# Computed Effects of Binder Edits at the Helical Face of a Phage Terminase Small Subunit

## Target and site

The target is a putative small subunit of a phage terminase, P27 family, from Bacillota; the sequence may be one domain of it. Terminase small subunits help recognize viral DNA for packaging.

Target sequence: MTELEKLRKKIERAINKQMKEKKIDKHAHYKDLVKDYLSLWDIKNKLIQDIEFRGVSIKWSNGDSQGGYKKNESISELLKVNKQMLTILHDLGIRASDLKVVEEDEEL

The site is mostly helical. Leu4, Leu7, Ile48, Ile51, Ile75, Leu78, Leu79 and Leu86 supply greasy surface, Lys44, Lys83 and Lys100 supply positive charge, and Glu52 and the tail from Glu103 to Glu107 are largely acidic.

The binder is a 74-residue minibinder, and it starts as follows.

Starting binder sequence: SESIYEKTKQMLRAMINDPNISDDILFLAQALAQFLEIIKAKMEEAEGDEEAQEEAEIKLKNLYEVVMAIKALS

Predicted starting complex, target first:
Amino acid sequence: MTELEKLRKKIERAINKQMKEKKIDKHAHYKDLVKDYLSLWDIKNKLIQDIEFRGVSIKWSNGDSQGGYKKNESISELLKVNKQMLTILHDLGIRASDLKVVEEDEEL
Amino acid sequence: SESIYEKTKQMLRAMINDPNISDDILFLAQALAQFLEIIKAKMEEAEGDEEAQEEAEIKLKNLYEVVMAIKALS
């Protein structure tokens, strides 16, 4: 099991625990929000991985001795995905601090 | 490589521990810190593998640069 797969399960369990304590764990709308959150978490990780592979600035060339650098679009998309994930947590009534237990299990 | 790792870690710790940090930046910094440790673990596993070492060092440099860019937003 990869570190990200292990973390994904810890995050899902923490969210489900909060949902059950709030007695909204069986409501279809909130279950869909949890699915959306975890899907966005997967996308967020892929965007970070793309930045690791391609970097902040991406070289381009048009083949006519013209070229330069452009910003990696994954950075702006990462900021958007990150904000949407926080919006979902707020809609669920979950604060980022409520998920801190998952982070305390990780070495920094 | 280790110098870049330590610089990146120190920046992320400063962001995470800043009492005035926004939730957006805090949430993102925590994710980047996770990836920093994944890269470090891969560098340690790649001891003796020149190609894997080079790949991990490129990822580390790229992660350092994105952390710098995000820190400038905070």

Its second helix carries most of the interface: Asp24 faces target Asn82, Lys83 and Leu86, while Phe27, Leu28, Leu32, Phe35 and Ile38 cover nonpolar surface. On the third helix, Asn62 hydrogen-bonds to the backbone of target Glu52 and Val66 packs against Ile51 and Ile75.

All structures and binding effects reported here are computed; none is measured. Each mutant is compared with the running best, which changes only when a mutant is predicted to improve on it.

## Arg13 to Tyr with Ala31 to Phe

Arg13 to Tyr and Ala31 to Phe in the binder are together expected to lower affinity for the target sharply, so the starting design remains the running best. Residue 13, on helix 1, has no steady target contact before or after. On helix 2, Ala31 only grazes target Lys44 and Ile48, whereas Phe31 packs against Trp41, Lys44, Asn45 and Ile48. Asp24 loses its packing on Leu86. The bulk of Phe31 may disturb the fit nearby, but the edits are not separated.

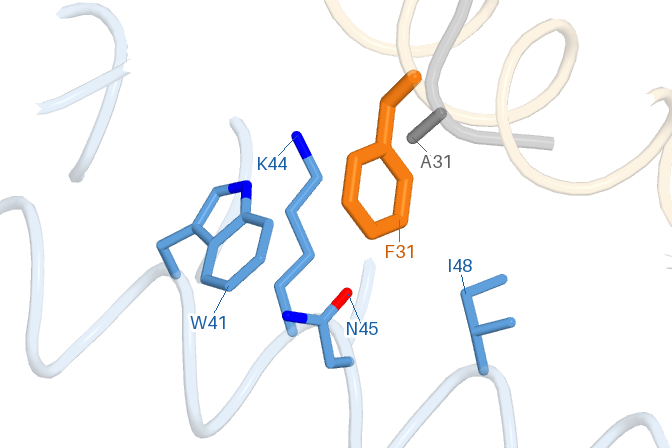
Close-up of Ala31 to Phe, with the old side chain in gray, the new one in orange and target residues Trp41, Lys44, Asn45 and Ile48 in blue. These views use one predicted model apiece and draw its polar contacts as dashes; the text counts only contacts that most of the models share.

## Phe35 to Tyr with Asn62 to Val

In simulations of the complex with the target, the Phe35 to Tyr, Asn62 to Val mutant binds far less favorably than the running best, which is kept. Phe35, on helix 2, packs on target Leu4, Asn45, Ile48 and Gln49; Tyr35 keeps only Ile48 of these and adds packing and a hydrogen bond to Glu52. On helix 3, Val62 packs on Ile51 and Glu52 but cannot replace the side-chain hydrogen bond that Asn62 makes to the Glu52 backbone. That lost bond is a likely contributor, though the blame cannot be divided.

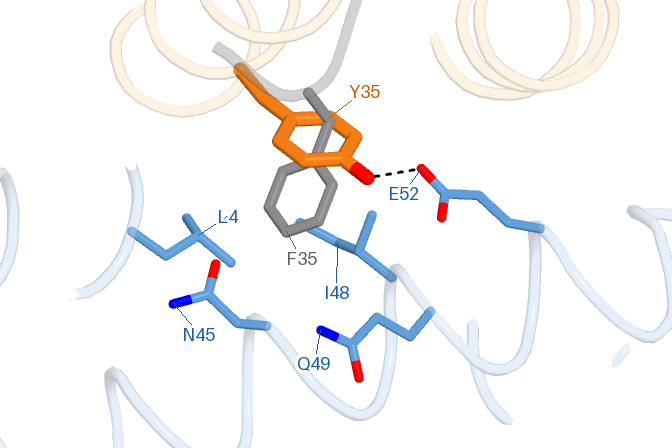
Close-up of Phe35 to Tyr with target residues Leu4, Asn45, Ile48, Gln49 and Glu52.

## Val66 to Trp

After Val66 to Trp, the binder is predicted to show a loss in affinity relative to the running best, which stands. Val66, on helix 3, packs on target Ile51 and Ile75. Trp66 reaches Ile48, Ile51, Val56 and Leu78 but gives up Ile75. Elsewhere, Asp24 loses packing on Leu86 and Leu28 loses Asn82. The larger ring probably costs more in displaced neighbors than it earns in new contact.

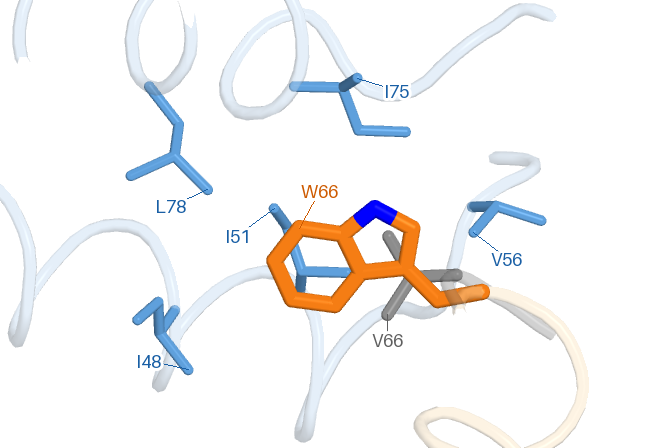
Close-up of Val66 to Trp with target residues Ile48, Ile51, Val56, Ile75 and Leu78.

## Lys59 to His with Glu65 to Ile

The predicted annotation for Lys59 to His with Glu65 to Ile is strongly affinity-reducing, and the running best is unchanged. Both positions are on helix 3. His59 packs on target Glu52 and Phe53 just as Lys59 does, and Ile65 packs on Val56, which Glu65 only grazes. The losses lie on helix 2, where Leu28 leaves Asn82 and Ile38 leaves Glu3. A weaker positive charge beside Glu52 may contribute, but the contacts do not account for so large a drop.

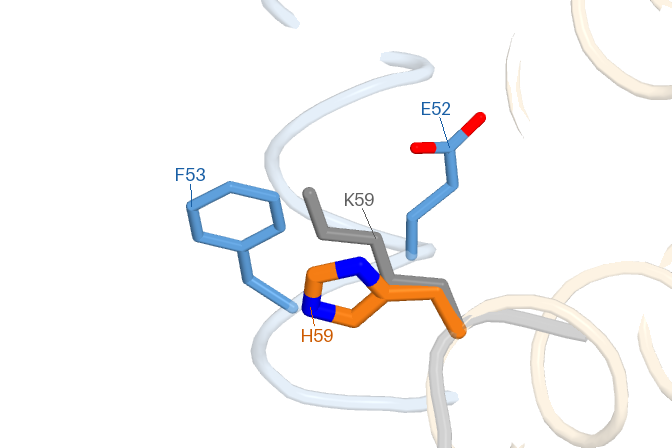
Close-up of Lys59 to His with target residues Glu52 and Phe53.

## Arg13 to Leu

Arg13 to Leu in the binder is expected to leave affinity for the target about intact; the edit is not carried forward. Neither side chain makes a steady target contact in this context, which plausibly explains the small effect of exchanging a charged residue for a nonpolar one.

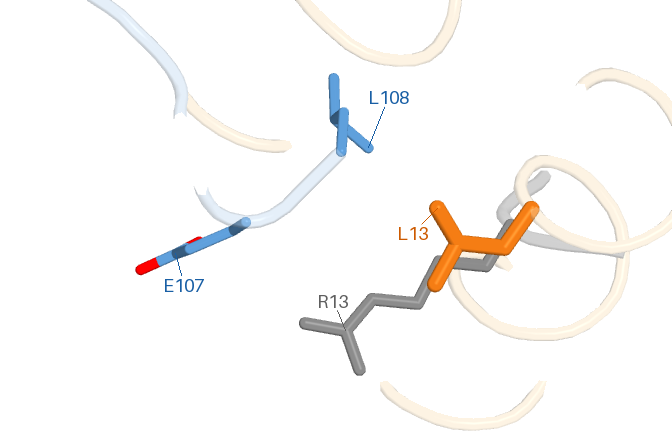
Close-up of Arg13 to Leu with target residues Glu107 and Leu108.

## Asp24 to Asn with Lys59 to Leu

In simulations of the complex with the target, the Asp24 to Asn, Lys59 to Leu mutant binds far less favorably than the running best, which is retained. Asp24, on helix 2, combines a backbone hydrogen bond to target Asn82 with a salt bridge to Lys83 and packing on Leu86. Asn24 keeps the backbone bond and adds another hydrogen bond to Asn82, but loses the other two contacts. Leu59 still packs on Glu52 but no longer on Phe53. Both edits remove a charge that suits an oppositely charged target residue, a probable cause that the pairing leaves unassigned.

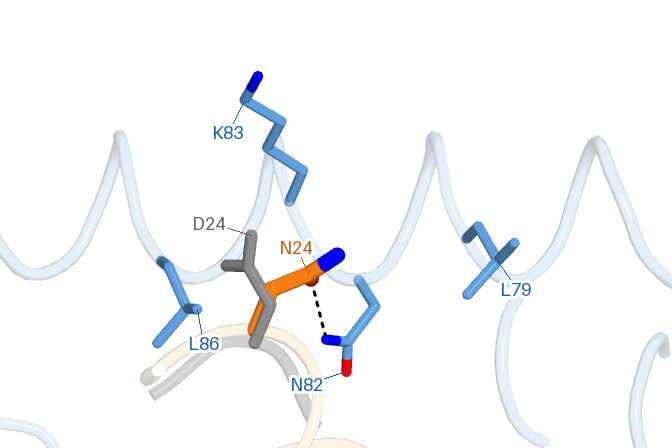
Close-up of Asp24 to Asn with target residues Leu79, Asn82, Lys83 and Leu86.

## Asp23 to Leu with Asn62 to Gln

After Asp23 to Leu and Asn62 to Gln, the binder is predicted to show a large loss in affinity relative to the running best, which stays in place. Leu23, on helix 2, packs on target Leu86, which Asp23 only grazes. Gln62 still packs on Glu52 and Gly55 but loses the hydrogen bond to the Glu52 backbone. Gln is longer than Asn, so the amide may no longer be well placed; the share due to Leu23 is unknown.

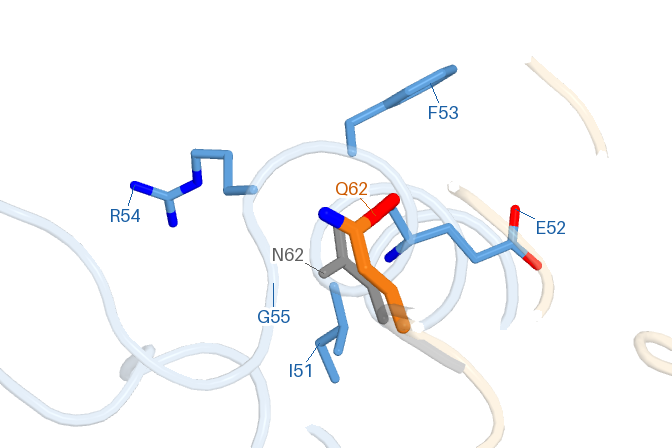
Close-up of Asn62 to Gln with target residues Ile51, Glu52, Phe53, Arg54 and Gly55.

## Phe35 to Met with Val66 to Trp

The predicted annotation for Phe35 to Met with Val66 to Trp is strongly affinity-reducing, so neither edit is kept. Met35 holds target Leu4, Ile48 and Gln49 but drops Asn45. Trp66 makes the same contacts as it does alone, where the predicted loss is smaller. Replacing the aromatic ring with a flexible chain may therefore add to the cost.

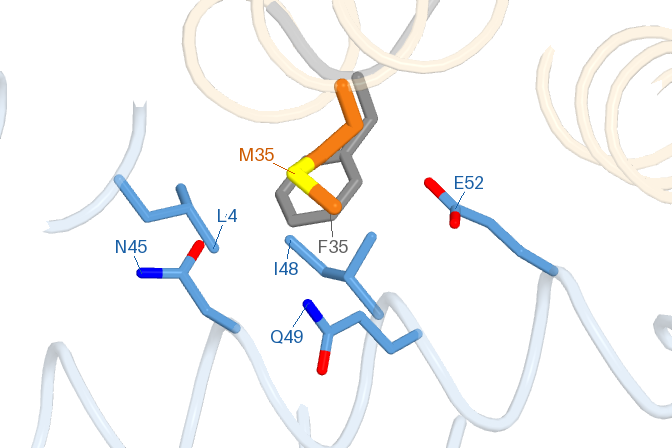
Close-up of Phe35 to Met with target residues Leu4, Asn45, Ile48, Gln49 and Glu52.

## Leu28 to Lys with Glu65 to Gln

Leu28 to Lys and Glu65 to Gln in the binder are together expected to lower affinity for the target greatly, leaving the running best as it was. Leu28, on helix 2, packs on target Leu78 and Asn82; Glu65, on helix 3, lightly touches Val56. The mutant's modelled placement is too uncertain for its contacts to be read. A charged Lys beside Leu78 is a plausible problem, but the pair cannot be resolved.

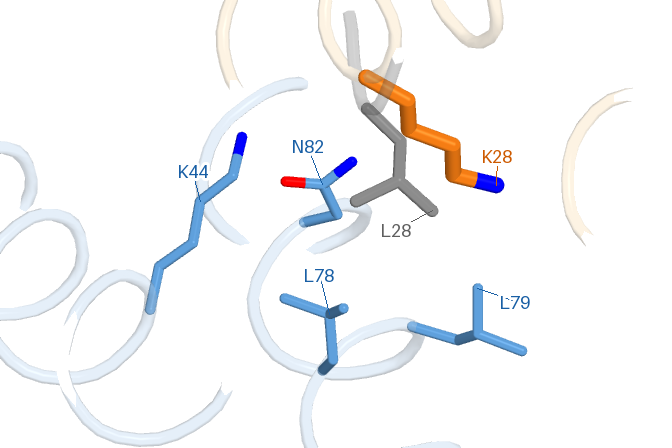
Close-up of Leu28 to Lys with target residues Lys44, Leu78, Leu79 and Asn82.

## Phe35 to Leu

In simulations of the complex with the target, the Phe35 to Leu mutant binds far less favorably than the running best, which is again retained. Phe35 packs on target Leu4, Asn45, Ile48 and Gln49, but no reliable placement emerges for the mutant, so its new contacts are unknown. As a single edit, it does tie the loss to this position. Leu is nonpolar too, which suggests that greasiness alone is not enough here.

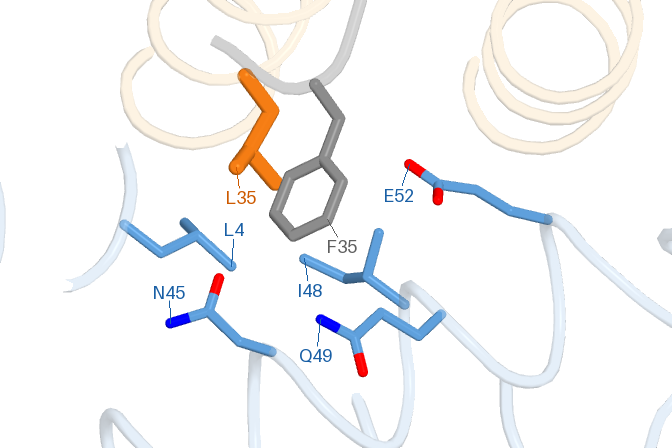
Close-up of Phe35 to Leu with target residues Leu4, Asn45, Ile48, Gln49 and Glu52.

## Glu65 to Tyr

After Glu65 to Tyr, the binder is predicted to show a loss in affinity relative to the running best, and the edit is dropped. Tyr65, on helix 3, packs on target Val56, where Glu65 makes only slight contact. Meanwhile Asp24, on helix 2, loses its packing on Leu86. The local gain is apparently outweighed, perhaps because the bulky ring shifts the binder.

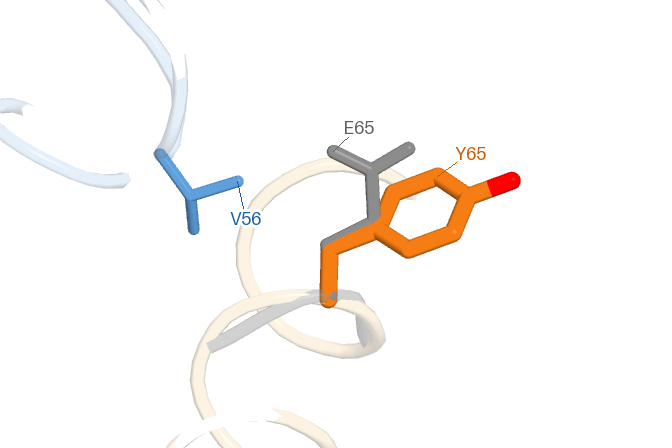
Close-up of Glu65 to Tyr with target residue Val56.

## Glu37 to Lys

The predicted annotation for Glu37 to Lys is affinity-enhancing, and this mutant becomes the running best. Neither Glu37 nor Lys37, on helix 2, shows a steady target contact at this stage; the one recorded gain is Asp24 packing on target Lys83. Since target Asp105 and Glu107 lie nearby, exchanging negative for positive charge probably replaces repulsion with attraction.

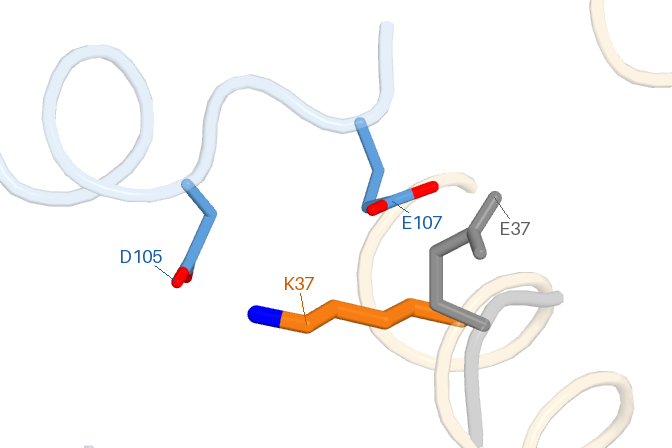
Close-up of Glu37 to Lys with target residues Asp105 and Glu107.

## Asp24 to Asn with Ala31 to Asp

Asp24 to Asn and Ala31 to Asp in the binder are together expected to lower affinity for the target sharply, so the Lys37 design remains the running best. Asn24 again keeps the backbone hydrogen bond to target Asn82 and adds a second bond there, while losing the packing on Lys83 and Leu86. Asp31 gains a salt bridge with Lys44. That new charge pair evidently does not rescue the mutant, and the loss of negative charge near Lys83 is a likely part of the cost.

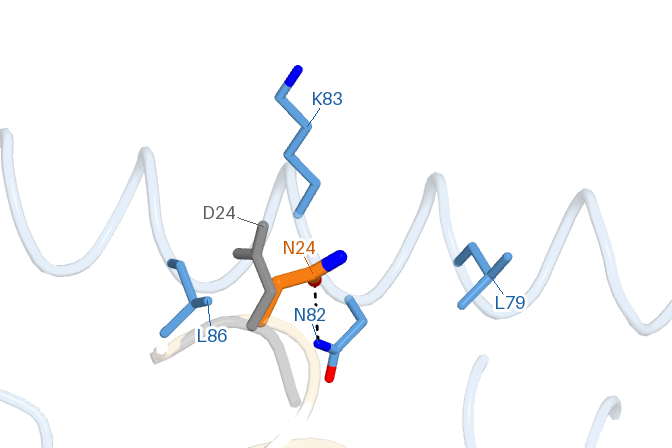
Close-up of Asp24 to Asn with target residues Leu79, Asn82, Lys83 and Leu86.

## Phe27 to Trp with Ile70 to Ser

In simulations of the complex with the target, the Phe27 to Trp, Ile70 to Ser mutant binds far less favorably than the running best, which is unchanged. Phe27, on helix 2, packs on target Tyr37, Asn82, Met85, Leu86 and Leu89. Trp27 keeps Asn82, Leu86 and Leu89, gains Ala96 and Leu99, and loses Tyr37 and Met85. On helix 3, Ser70 gives up a light touch on Leu79. The larger ring may fit this pocket poorly, but the polar Ser could also contribute.

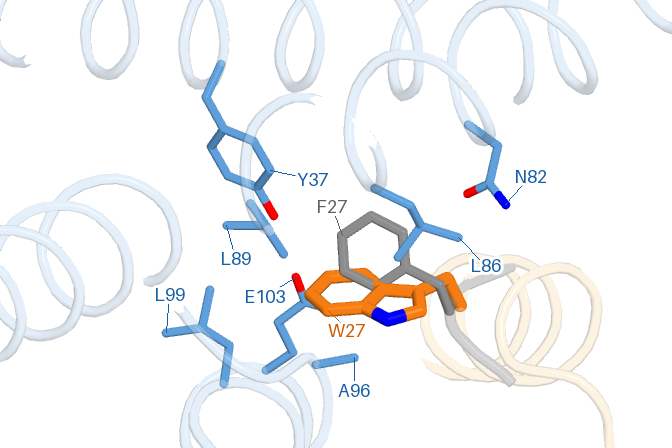
Close-up of Phe27 to Trp with target residues Tyr37, Asn82, Leu86, Leu89, Ala96, Leu99 and Glu103.

## Gln30 to Leu with Phe35 to His

After Gln30 to Leu and Phe35 to His, the binder is predicted to show a gain in affinity over the running best, and both edits are carried forward. On helix 2, Gln30 packs on target Val102, while Leu30 packs on Lys100, Glu103 and Glu104. His35 gives up Leu4 but keeps packing on Asn45, Ile48 and Gln49, and it hydrogen-bonds to Asn45 and Glu52. Phe27 moves from Tyr37, Asn82 and Met85 toward Leu99. An aromatic ring that can also hydrogen-bond plausibly suits this mixed surface, though the gain belongs to the pair.

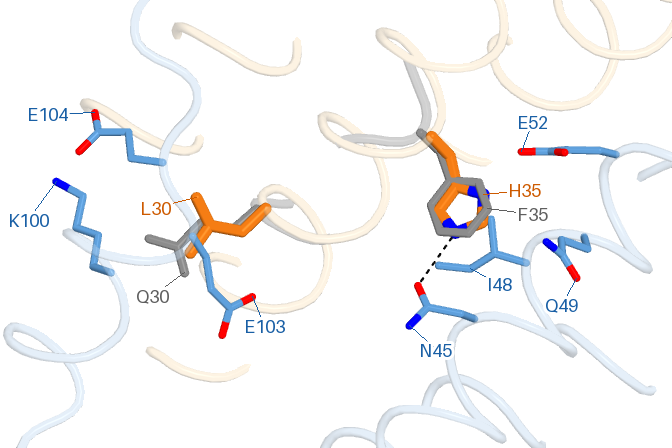
Close-up of Phe35 to His and Gln30 to Leu with target residues Asn45, Ile48, Gln49, Glu52, Lys100, Glu103 and Glu104.

## Leu12 to Phe with Leu26 to Val

The predicted annotation for Leu12 to Phe with Leu26 to Val is affinity-reducing, and the running best stays. Residue 12, on helix 1, merely grazes target Leu108 either way. On helix 2, Val26 loses the packing of Leu26 on Lys100. Phe27 also loses its backbone hydrogen bond to Lys44, and Asp23 and Asp24 leave Leu86. The shorter Val probably reaches Lys100 less well, though Phe12 is not excluded as a cause.

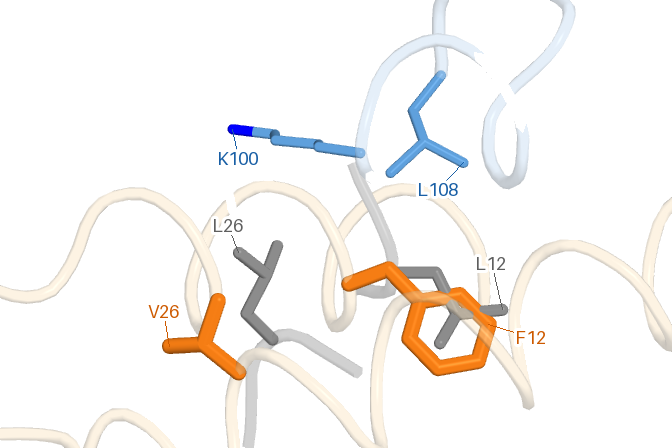
Close-up of Leu26 to Val and Leu12 to Phe with target residues Lys100 and Leu108.

## Leu32 to Trp with Glu65 to Gly

Leu32 to Trp and Glu65 to Gly in the binder are together expected to leave affinity for the target about intact, and neither is adopted. Trp32, on helix 2, packs on target Ile48 as Leu32 does. Gly65, on helix 3, only grazes Val56, where Glu65 packs. Val66 gains Ile75 and Ile70 gains Leu79, which may offset that loss.

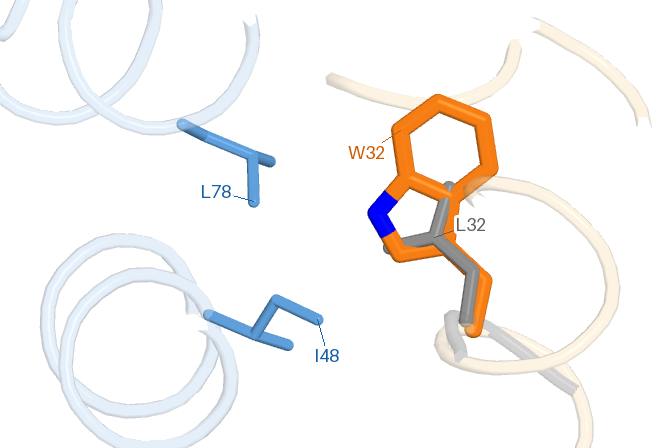
Close-up of Leu32 to Trp with target residues Ile48 and Leu78.

## Ile38 to Met with Tyr64 to Phe

In simulations of the complex with the target, the Ile38 to Met, Tyr64 to Phe mutant binds about as favorably as the running best, which is not replaced. Met38, on helix 2, keeps packing on target Leu4 but loses Glu3. Residue 64, on helix 3, has no steady target contact before or after. Met is still nonpolar, which probably preserves what matters beside Leu4.

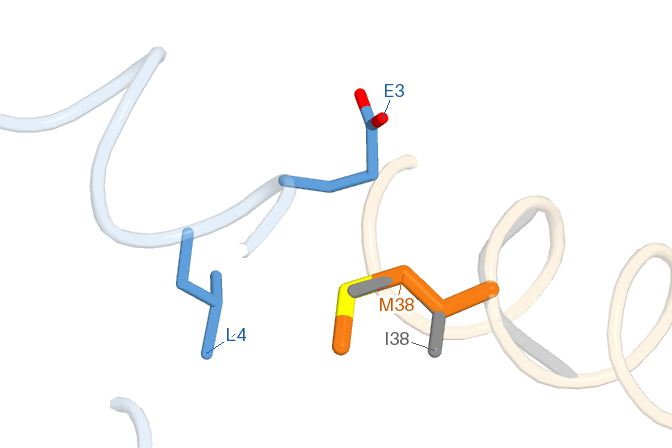
Close-up of Ile38 to Met with target residues Glu3 and Leu4.

## The final design

The overall best is the design carrying Glu37 to Lys, Gln30 to Leu and Phe35 to His. Its predicted affinity is far better than that of the starting design.

Final binder sequence: SESIYEKTKQMLRAMINDPNISDDILFLALALAQHLKIIKAKMEEAEGDEEAQEEAEIKLKNLYEVVMAIKALS

In its modelled complex, Lys37 forms a salt bridge with target Asp105, a contact not seen when that edit first appears. Arg13 now hydrogen-bonds to the backbone of Leu108, so the earlier neutral result for Leu13 may not hold in this design.

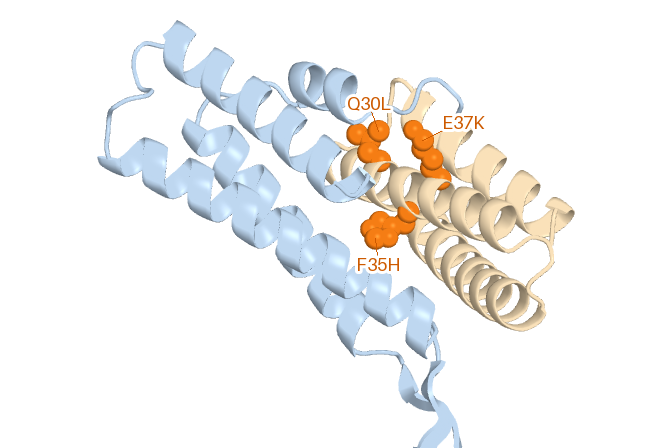
The whole final complex, with the target in pale blue, the binder in pale orange and the side chains that differ from the start as orange spheres.

## What this target wants from a binder

The predictions favor a binder whose second helix matches the target's alternating greasy and charged surface. At position 24, they favor Asp, whose negative charge suits target Lys83; Asn fares badly in both mutants that carry it, each time with a partner edit. At position 37, Lys suits the acidic tail, and this is the clearest single gain.

Position 35 calls for more than a nonpolar side chain. Leu alone is predicted to be costly, and Met and Tyr appear only in poor pairs. His does well alongside Leu30, bonding to Asn45 and Glu52. Tyr also bonds to Glu52, so one such bond is no guarantee.

Nonpolar side chains suit positions 26, 27, 28, 30, 32 and 38, but size matters unevenly. Trp32 and Met38 are tolerated in their pairs, while Trp27 and Val26 belong to mutants predicted to lose affinity. Lys28 also appears in a poor pair, so a charge there is a risk.

On the third helix, Asn62 is best kept for its bond to the Glu52 backbone; Val and Gln both lose it, in pairs that fare badly. Val66 is favored over Trp. Lys59 suits acidic Glu52, though its replacements are never tested alone. Position 65 rewards no added bulk: Tyr alone is unfavorable, whereas Gly is tolerated beside Trp32.

The broad caution is that extra local contact does not ensure a better binder. Phe31, Trp66 and Tyr65 all touch more of the target, yet every mutant containing them is predicted to bind less well.